Redesigning a minibinder for a Bclasvirinae helix-turn-helix protein

The target was a helix-turn-helix DNA binding domain protein from unclassified Bclasvirinae.

Target sequence: MTIHTNDPAEAVRAHRLFIGLGQREMARRLHMDRRTLQRIEAGTDPCPPGVLDDARDLSDDFGRQVDAVLDEAERRDPADGPLPLSVVTNGNDADEWLRLVAGRAMVETPDTHPIVLVVETAHQNTA

Starting binder: SVEAELRRRFPDVSDHDIELAAELYRLLLAHDDPEEFVRALAEGYAASGKRRSLYDLADDYRRAR

Structure prediction before any mutation:
């Protein structure tokens, strides 16, 4: 078997799932309609040129932001307790990205540099 | 908003880089003076001959404070 490149549509889906984005927010960040991304990932439309590169850039950017959070937790004085990160639930699409970054960092951080998520509710959903 | 200020101050920078820098600010720097943050990025951007991304400058700011 020779070495082959990935199917571009499957690779785009893999980058989306690596971040944890829904198709709506991924499509917005790729500058395409949500239904177009849905058809690409389903295999019924071809993946346009450049889309995989953009998806790869998004997952790289996600990783850099997670790393910045992990670095902040590592630099925090342990006497101050865990690094608190505010996350907004039931918020807009930009809130979803930040919530995913914070969540990934909280899960990945070693026990010596704990992160705690401080849940904030969107205005309409506050009890 | 910091995103709006970044767009105004850096009209030659991609929306992508603006968004990433604003996301970092909201995630880790929200208690900092946004005018000082934007000023520091502008100084670093100019000093780099406009070759550094705003995200990298924002991350440098985070580590320096």
């Amino acid at each position: 078997m020779t070495i082959h490149t990935n199917d571009p549509a499957e690779a785009v889906r893999a980058h989306r799932l690596f971040i944890g984005l829904g198709q709506r927010e991924m499509a917005r960040r790729l500058h395409m309609d949500r239904r177009t991304l849905q058809r690409i990932e389903a295999g019924t439309d071809p993946c346009p040129p450049g889309v995989l590169d953009d998806a790869r850039d998004l997952s790289d950017d996600f990783g850099r932001q997670v790393d910045a959070v992990l670095d902040e937790a590592e630099r925090r004085d342990p006497a101050d307790g865990p690094l608190p990160l505010s996350v907004v639930t039931n918020g807009n699409d930009a809130d979803e990205w930040l919530r995913l970054v914070a969540g990934r960092a909280m899960v990945e951080t070693p026990d010596t540099h704990p992160i705690v998520l401080v849940v904030e509710t969107a205005h309409q959903n506050t009890a | 908003s910091v995103e709006a200020e970044l767009r105004r101050r850096f009209p030659d920078v991609s929306d992508h880089d603006i968004e990433l820098a604003a996301e970092l600010y909201r995630l880790l720097l929200a208690h900092d003076d946004p005018e000082e943050f934007v000023r520091a990025l502008a100084e670093g951007y100019a000093a780099s001959g406009k070759r550094r991304s705003l995200y990298d400058l924002a991350d440098d700011y985070r580590r320096a404070r």

All structures were predicted, and every effect came from comparing modelled interfaces rather than from measurement.

1. The first design combined E23F and R63E. Glu23, in binder helix 2, had formed a salt bridge with target Arg29, hydrogen-bonded to Gln65 and Trp97, and packed against Trp97 and Leu98. Arg63, in helix 4, had paired with target Asp71 and made a backbone hydrogen bond with Arg75. The design ranked far worse than the starting binder, the initial reference, and could not be placed reliably. Lost polar contacts and a new negative charge near Asp71 were both plausible causes.

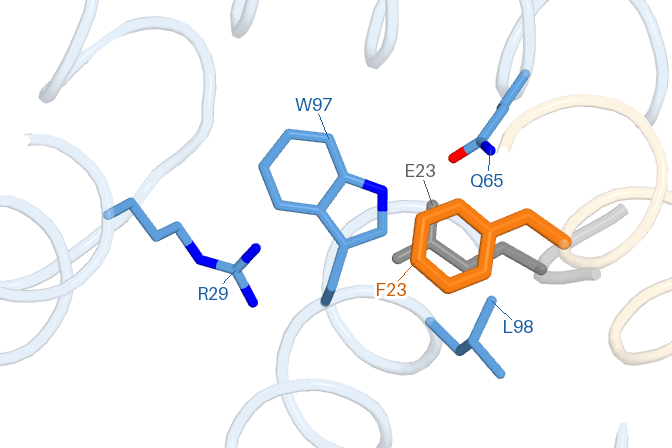
E23F beside target Arg29, Gln65, Trp97 and Leu98, with the old side chain gray, the new one orange and target residues blue. Each close-up shows one of several predicted models, with close polar atoms joined by dashes; the text follows the consensus of the predictions, so the two can differ.

2. E19W and D56W replaced two binder acids: Glu19 in helix 2, paired with target Arg28 and Arg29, and Asp56 in helix 4, paired with Arg64. Predicted affinity fell sharply, and no dependable pose emerged. Tryptophan is bulky and uncharged, so crowding or lost charge pairing could have been responsible.

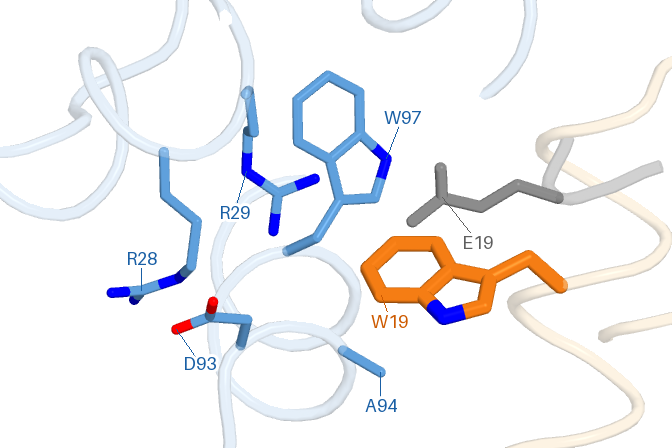
E19W with target Arg28, Arg29, Asp93, Ala94 and Trp97.

3. E19I again altered the partner of target Arg28 and Arg29. With it came R62L in helix 4, where arginine had lain against target Ala68, Asp71 and Glu72 and formed salt bridges with the acids. This design came out far behind in the prediction, its placement uncertain. Both substitutions put hydrocarbon opposite charged groups, probably leaving those charges poorly compensated.

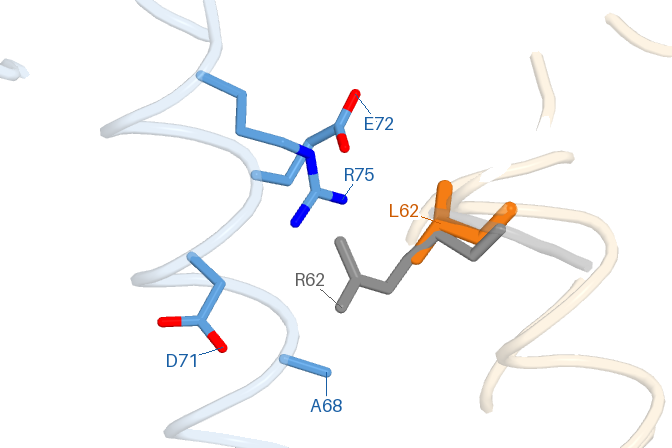
R62L with target Ala68, Asp71, Glu72 and Arg75.

4. E23V and D56Q changed the binder's links to target Arg29, Gln65, Trp97 and Leu98, and to Arg64, respectively. The result was expected to be a much weaker binder. Val23 still packed against Gln65 and Leu98, but Gln56 found no lasting partner. The binder shifted, losing the Glu19 salt bridges and the Leu20 backbone hydrogen bond to Gln65. Its Arg26 gained a salt bridge with target Asp95, apparently too little compensation.

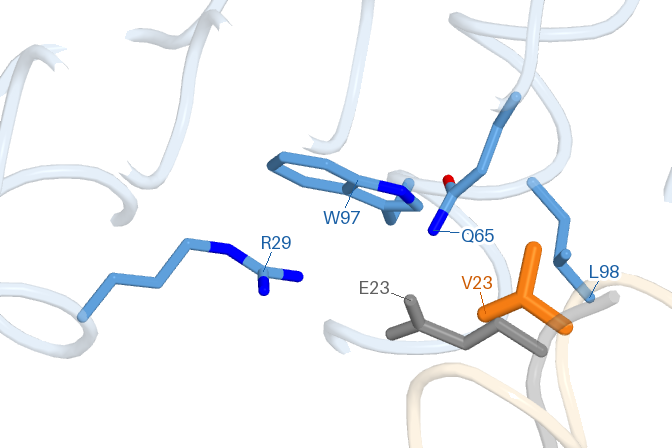
E23V with target Arg29, Gln65, Trp97 and Leu98.

5. L20I and E23L both fell in binder helix 2. Leu20 had packed against target Asp61 and made a backbone hydrogen bond with Gln65, which Glu23 also contacted. The pair was predicted to diminish binding. In a shifted pose, Ile20 touched Gln65 and Ala68, and Leu23 touched Gln65 and Leu98. Binder His16 moved from Asp61 to Arg64, and Glu19 lost its salt bridges. The new branched side chains may have seated the helix less well.

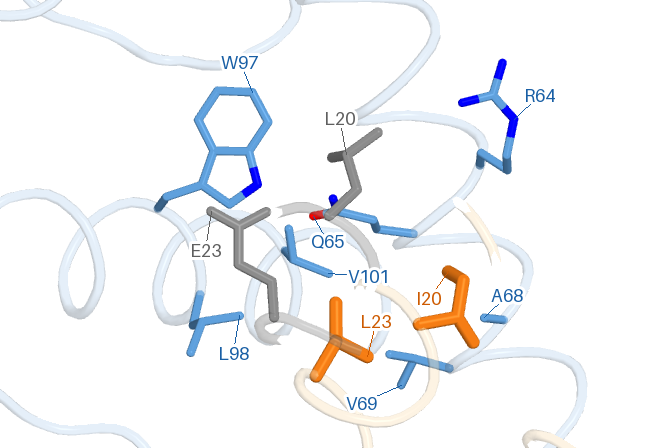
E23L and L20I with target Arg64, Gln65, Ala68, Val69, Trp97, Leu98 and Val101.

6. Next came L24Q and L27H, also in helix 2. Leu24 had only grazed target Gln65 and Ala68, whereas Leu27 had rested on Leu98 and Val101. The design ranked far below the reference and gave no trustworthy pose. A polar histidine probably suited that hydrophobic patch poorly, although Gln24 could have contributed.

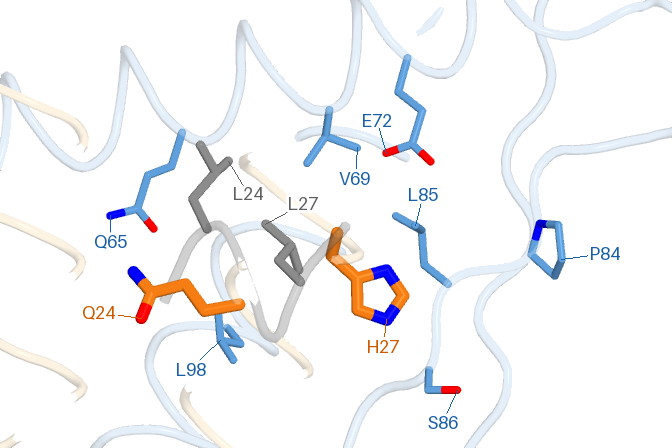
L27H and L24Q with target Gln65, Val69, Glu72, Pro84, Leu85, Ser86 and Leu98.

7. L27I reshaped the side chain facing target Leu98 and Val101, while D56P replaced the partner of Arg64. Predicted affinity dropped steeply, with the binder's position unresolved. Proline lacks a backbone amide hydrogen and may have distorted helix 4 besides removing the salt bridge, so this said little about isoleucine itself.

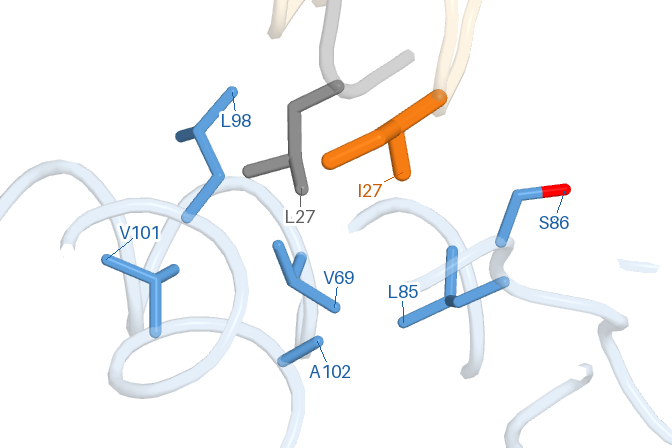
L27I with target Val69, Leu85, Ser86, Leu98, Val101 and Ala102.

8. L28N was paired with Y55V. Leu28, in binder helix 2, had covered target Ala68, Val69 and Glu72. Tyr55, in helix 4, had lain against Arg64 and Gln65 and hydrogen-bonded to the Arg64 backbone. In the prediction this design finished far behind, without a credible pose. Both replacements offered less nonpolar surface and favor helices less, so packing or folding may have suffered.

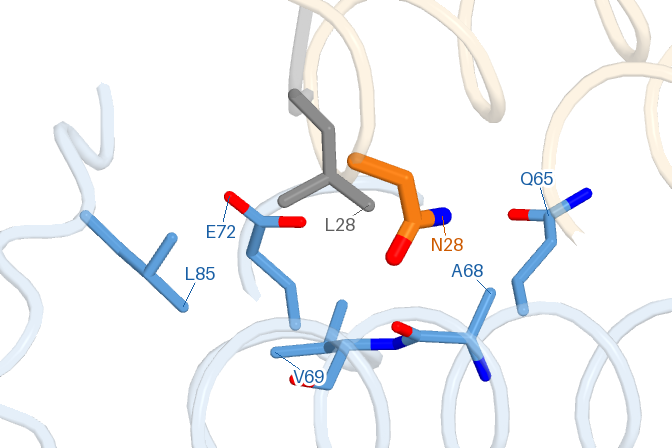
L28N with target Gln65, Ala68, Val69, Glu72 and Leu85.

9. Y55Q and R63L replaced the ring lying on target Arg64 and Gln65 and the arginine paired with Asp71. Predicted binding was essentially unchanged, and the reference was kept. Gln55 packed against Arg64 and hydrogen-bonded to Asp61. Leu63 kept the backbone hydrogen bond with Arg75, giving up both the attraction to Asp71 and the like-charge approach to Arg75. Gains and losses may have cancelled, but neither original side chain seemed indispensable.

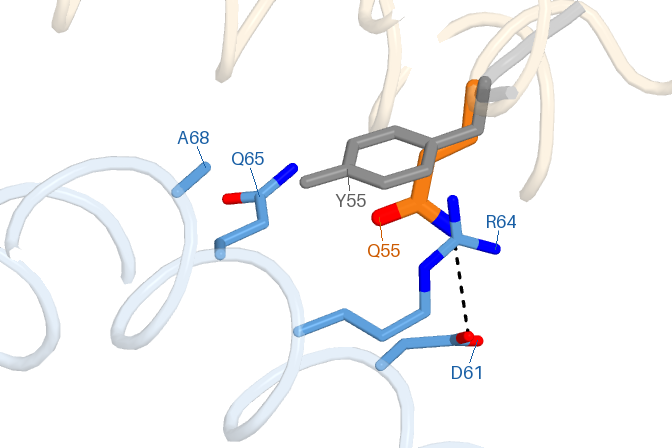
Y55Q with target Asp61, Arg64, Gln65 and Ala68.

10. E19G removed the side chain paired with target Arg28 and Arg29, and L28F enlarged the one on Ala68, Val69 and Glu72. A much weaker binder was expected, and the complex could not be modelled with confidence. Glycine may have loosened helix 2, or the ring may have fitted poorly.

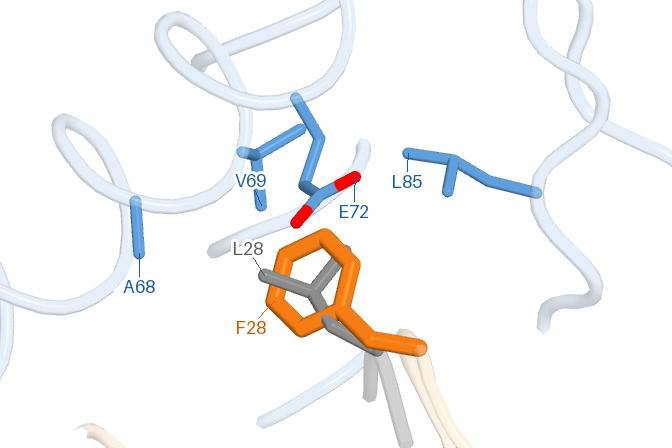
L28F with target Ala68, Val69, Glu72 and Leu85.

11. L28F, facing target Ala68, Val69 and Glu72, was then combined with L20P, at the leucine contacting Asp61 and Gln65. This ranked far worse. Phe28 kept the same packing partners, but Pro20 only brushed Asp61, Arg64 and Gln65, and binder His16 lost its hydrogen bond to Asp61. That pointed toward proline disturbing helix 2, without clearing phenylalanine.

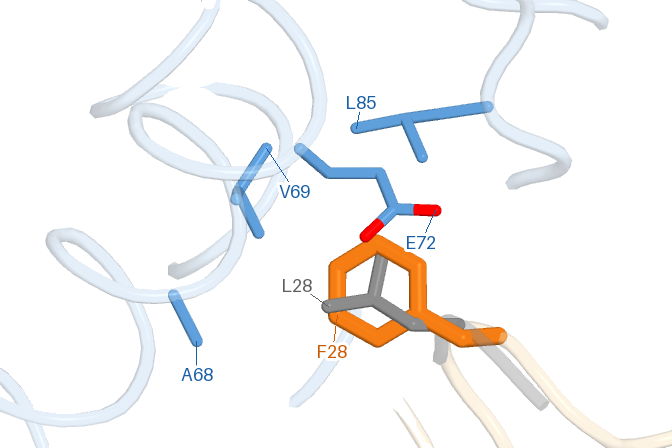
L28F with target Ala68, Val69, Glu72 and Leu85.

12. E23A shortened the residue reaching target Arg29, Gln65, Trp97 and Leu98, and R63E reversed the charge beside Asp71. Together they were predicted to diminish binding greatly. Ala23 touched only Leu98, and the Glu19 salt bridges disappeared, although binder Arg26 paired with Asp95. Glu63 kept its backbone hydrogen bond but sat close to Asp71. Since leucine had been tolerated there in design 9, charge repulsion was a reasonable suspect.

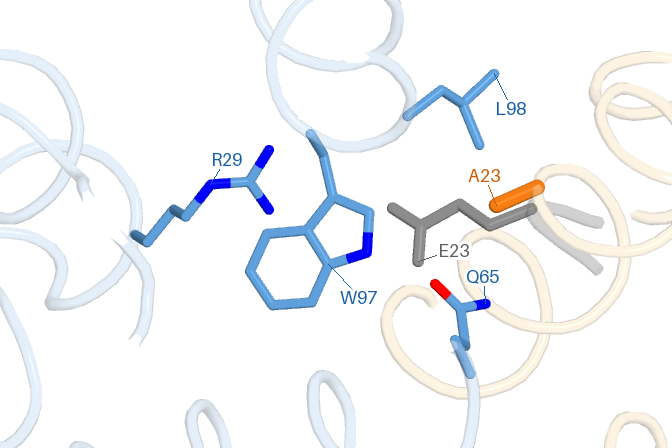
E23A with target Arg29, Gln65, Trp97 and Leu98.

13. L20M changed the leucine at target Asp61 and Gln65, and Y55F removed the hydroxyl bonded to the Arg64 backbone. The design came out ahead in the prediction and became the reference. Met20 packed against both Asp61 and Gln65, and Phe55 stayed on Arg64 and Gln65. Binder Arg26 paired with Asp95, while Glu19 and Glu23 lost their salt bridges, which were evidently dispensable here. Flexible methionine may have fitted this surface better, though its effect could not be separated from that of Phe55.

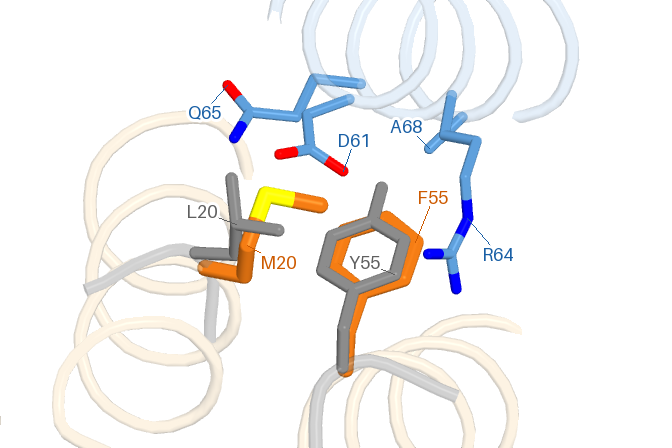
L20M and Y55F with target Asp61, Arg64, Gln65 and Ala68.

14. On this background came E23G and E35A. Glu23 now only hydrogen-bonded to target Gln65 and packed against Leu98, and Glu35, in binder helix 3, had no persistent target contact. Predicted affinity rose, and both substitutions were carried forward. Gly23 made only glancing contact and Ala35 none that lasted. Met20 gained a backbone hydrogen bond with Gln65, while binder Leu28 left Ala68. Removing a glutamate that had already lost its salt bridge may have let the helix settle, but the contacts did not clearly explain the gain.

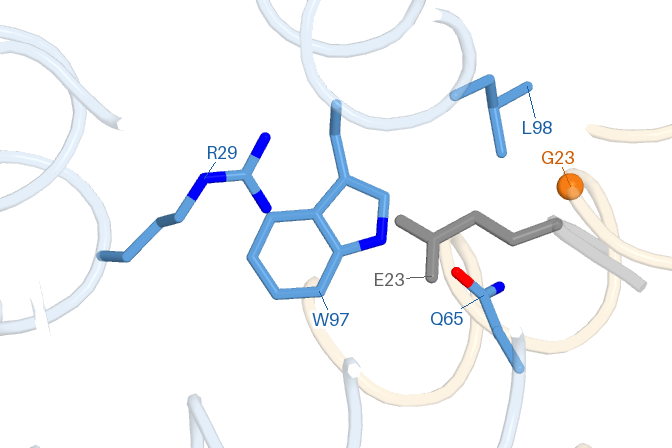
E23G with target Arg29, Gln65, Trp97 and Leu98.

15. H16S changed a helix 2 histidine that packed against and hydrogen-bonded to target Asp61, and D32V changed a binder loop residue with no regular target partner. The pair was predicted to boost binding, making this the new reference. Ser16 kept the hydrogen bond, Val32 formed no stable contact, and Met20 now also packed against Arg64. A smaller donor may have allowed closer seating, though an indirect effect of Val32 remained possible.

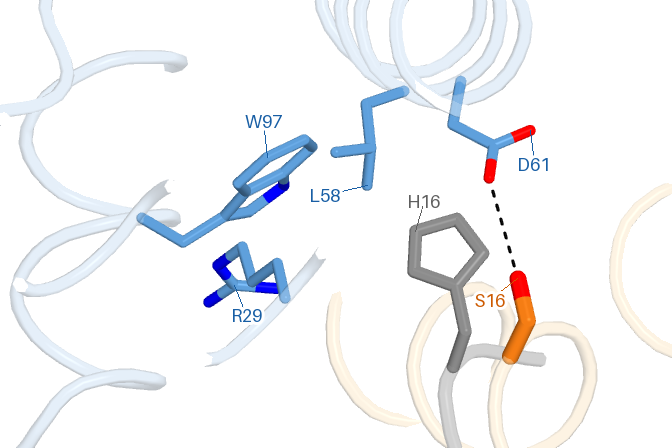
H16S with target Arg29, Leu58, Asp61 and Trp97.

16. R26N replaced the helix 2 arginine that paired with target Asp95 and lay on Leu98, while F55Y restored the hydroxyl on the ring facing Arg64 and Gln65. The design ranked worse and was set aside. Asn26 scarcely reached Leu98, and Met20 lost its packing on Arg64. Tyr55 regained its hydrogen bond and Glu19 its salt bridges, which suggested that those contacts were worth less than the ones given up.

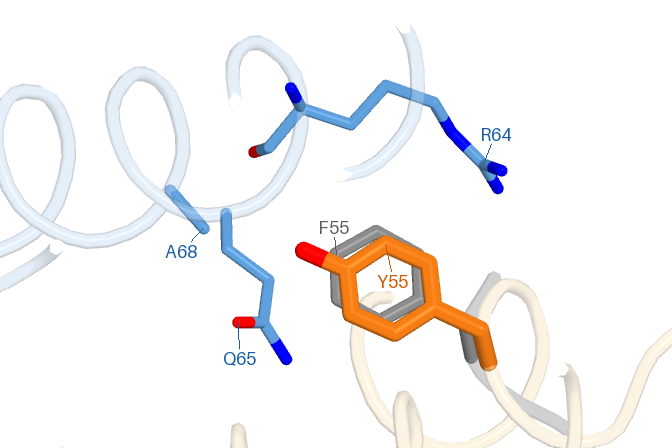
F55Y with target Arg64, Gln65 and Ala68.

17. M20R replaced the methionine spanning target Asp61, Arg64 and Gln65, and R62L the arginine paired with Asp71 and Glu72. Predicted affinity fell far below that of the reference. Arg20 formed a salt bridge with Asp61, but approached the like-charged Arg64 and lost Gln65. Leu62 merely packed against Glu72, and binder Arg63 lost its backbone hydrogen bond with Arg75. Either substitution could have caused the decline.

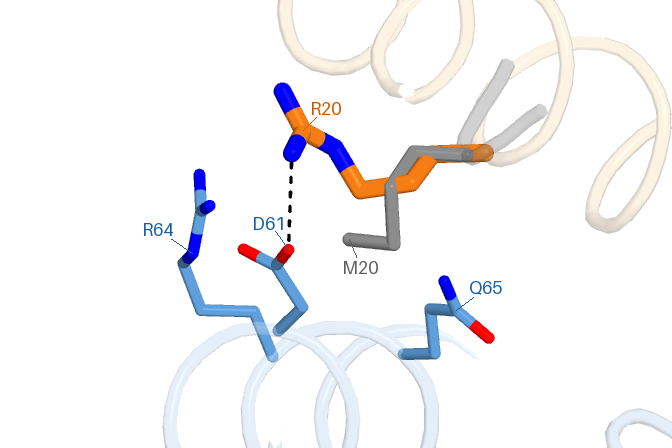
M20R with target Asp61, Arg64 and Gln65.

Design 15 was the best overall. Carrying H16S, L20M, E23G, D32V, E35A and Y55F, it ranked far better than the start and had a confidently predicted interface.

Final binder: SVEAELRRRFPDVSDSDIEMAAGLYRLLLAHVDPAEFVRALAEGYAASGKRRSLFDLADDYRRAR

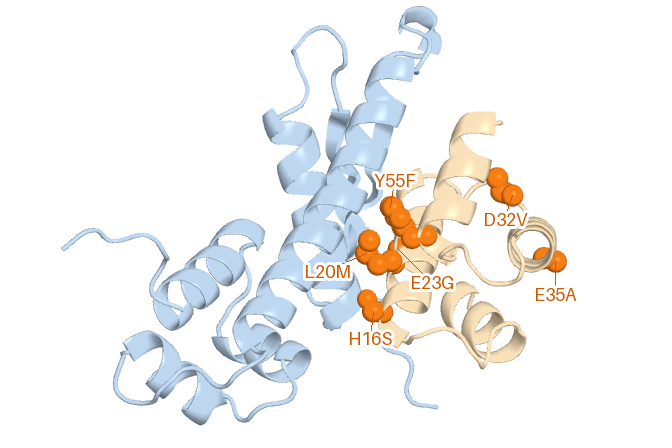
The final complex, with the target pale blue, the binder pale orange and side chains that differ from the start as orange spheres.

The predictions favored a binder that laid helices 2 and 4 against the target helix running through Asp61 to Arg75. Near Asp61, Arg64 and Gln65, they favored a small hydrogen-bond donor at binder position 16, a flexible nonpolar side chain at 20 and phenylalanine at 55. Leucines at 27 and 28 covered the hydrophobic surface of target Leu98, Val101 and Val69. Arginines met the target's acids: binder Arg26 paired with Asp95, Arg62 with Asp71 and Glu72, Arg63 with Asp71, and Arg65 with Glu72. Of these, Arg63 appeared replaceable by leucine. Glycine suited position 23 alongside Met20 and Phe55, and salt bridges to target Arg28 and Arg29 were optional.

The predictions argued against proline in either helix, an acid at 63, arginine at 20, polar residues at 27 or 28, and leucine at 62. Every design that replaced Glu19, Leu28 or Asp56 also ranked far worse, although neither acid held a steady target contact in the final model. Because substitutions always came in pairs, these preferences were inferences from combinations rather than isolated effects.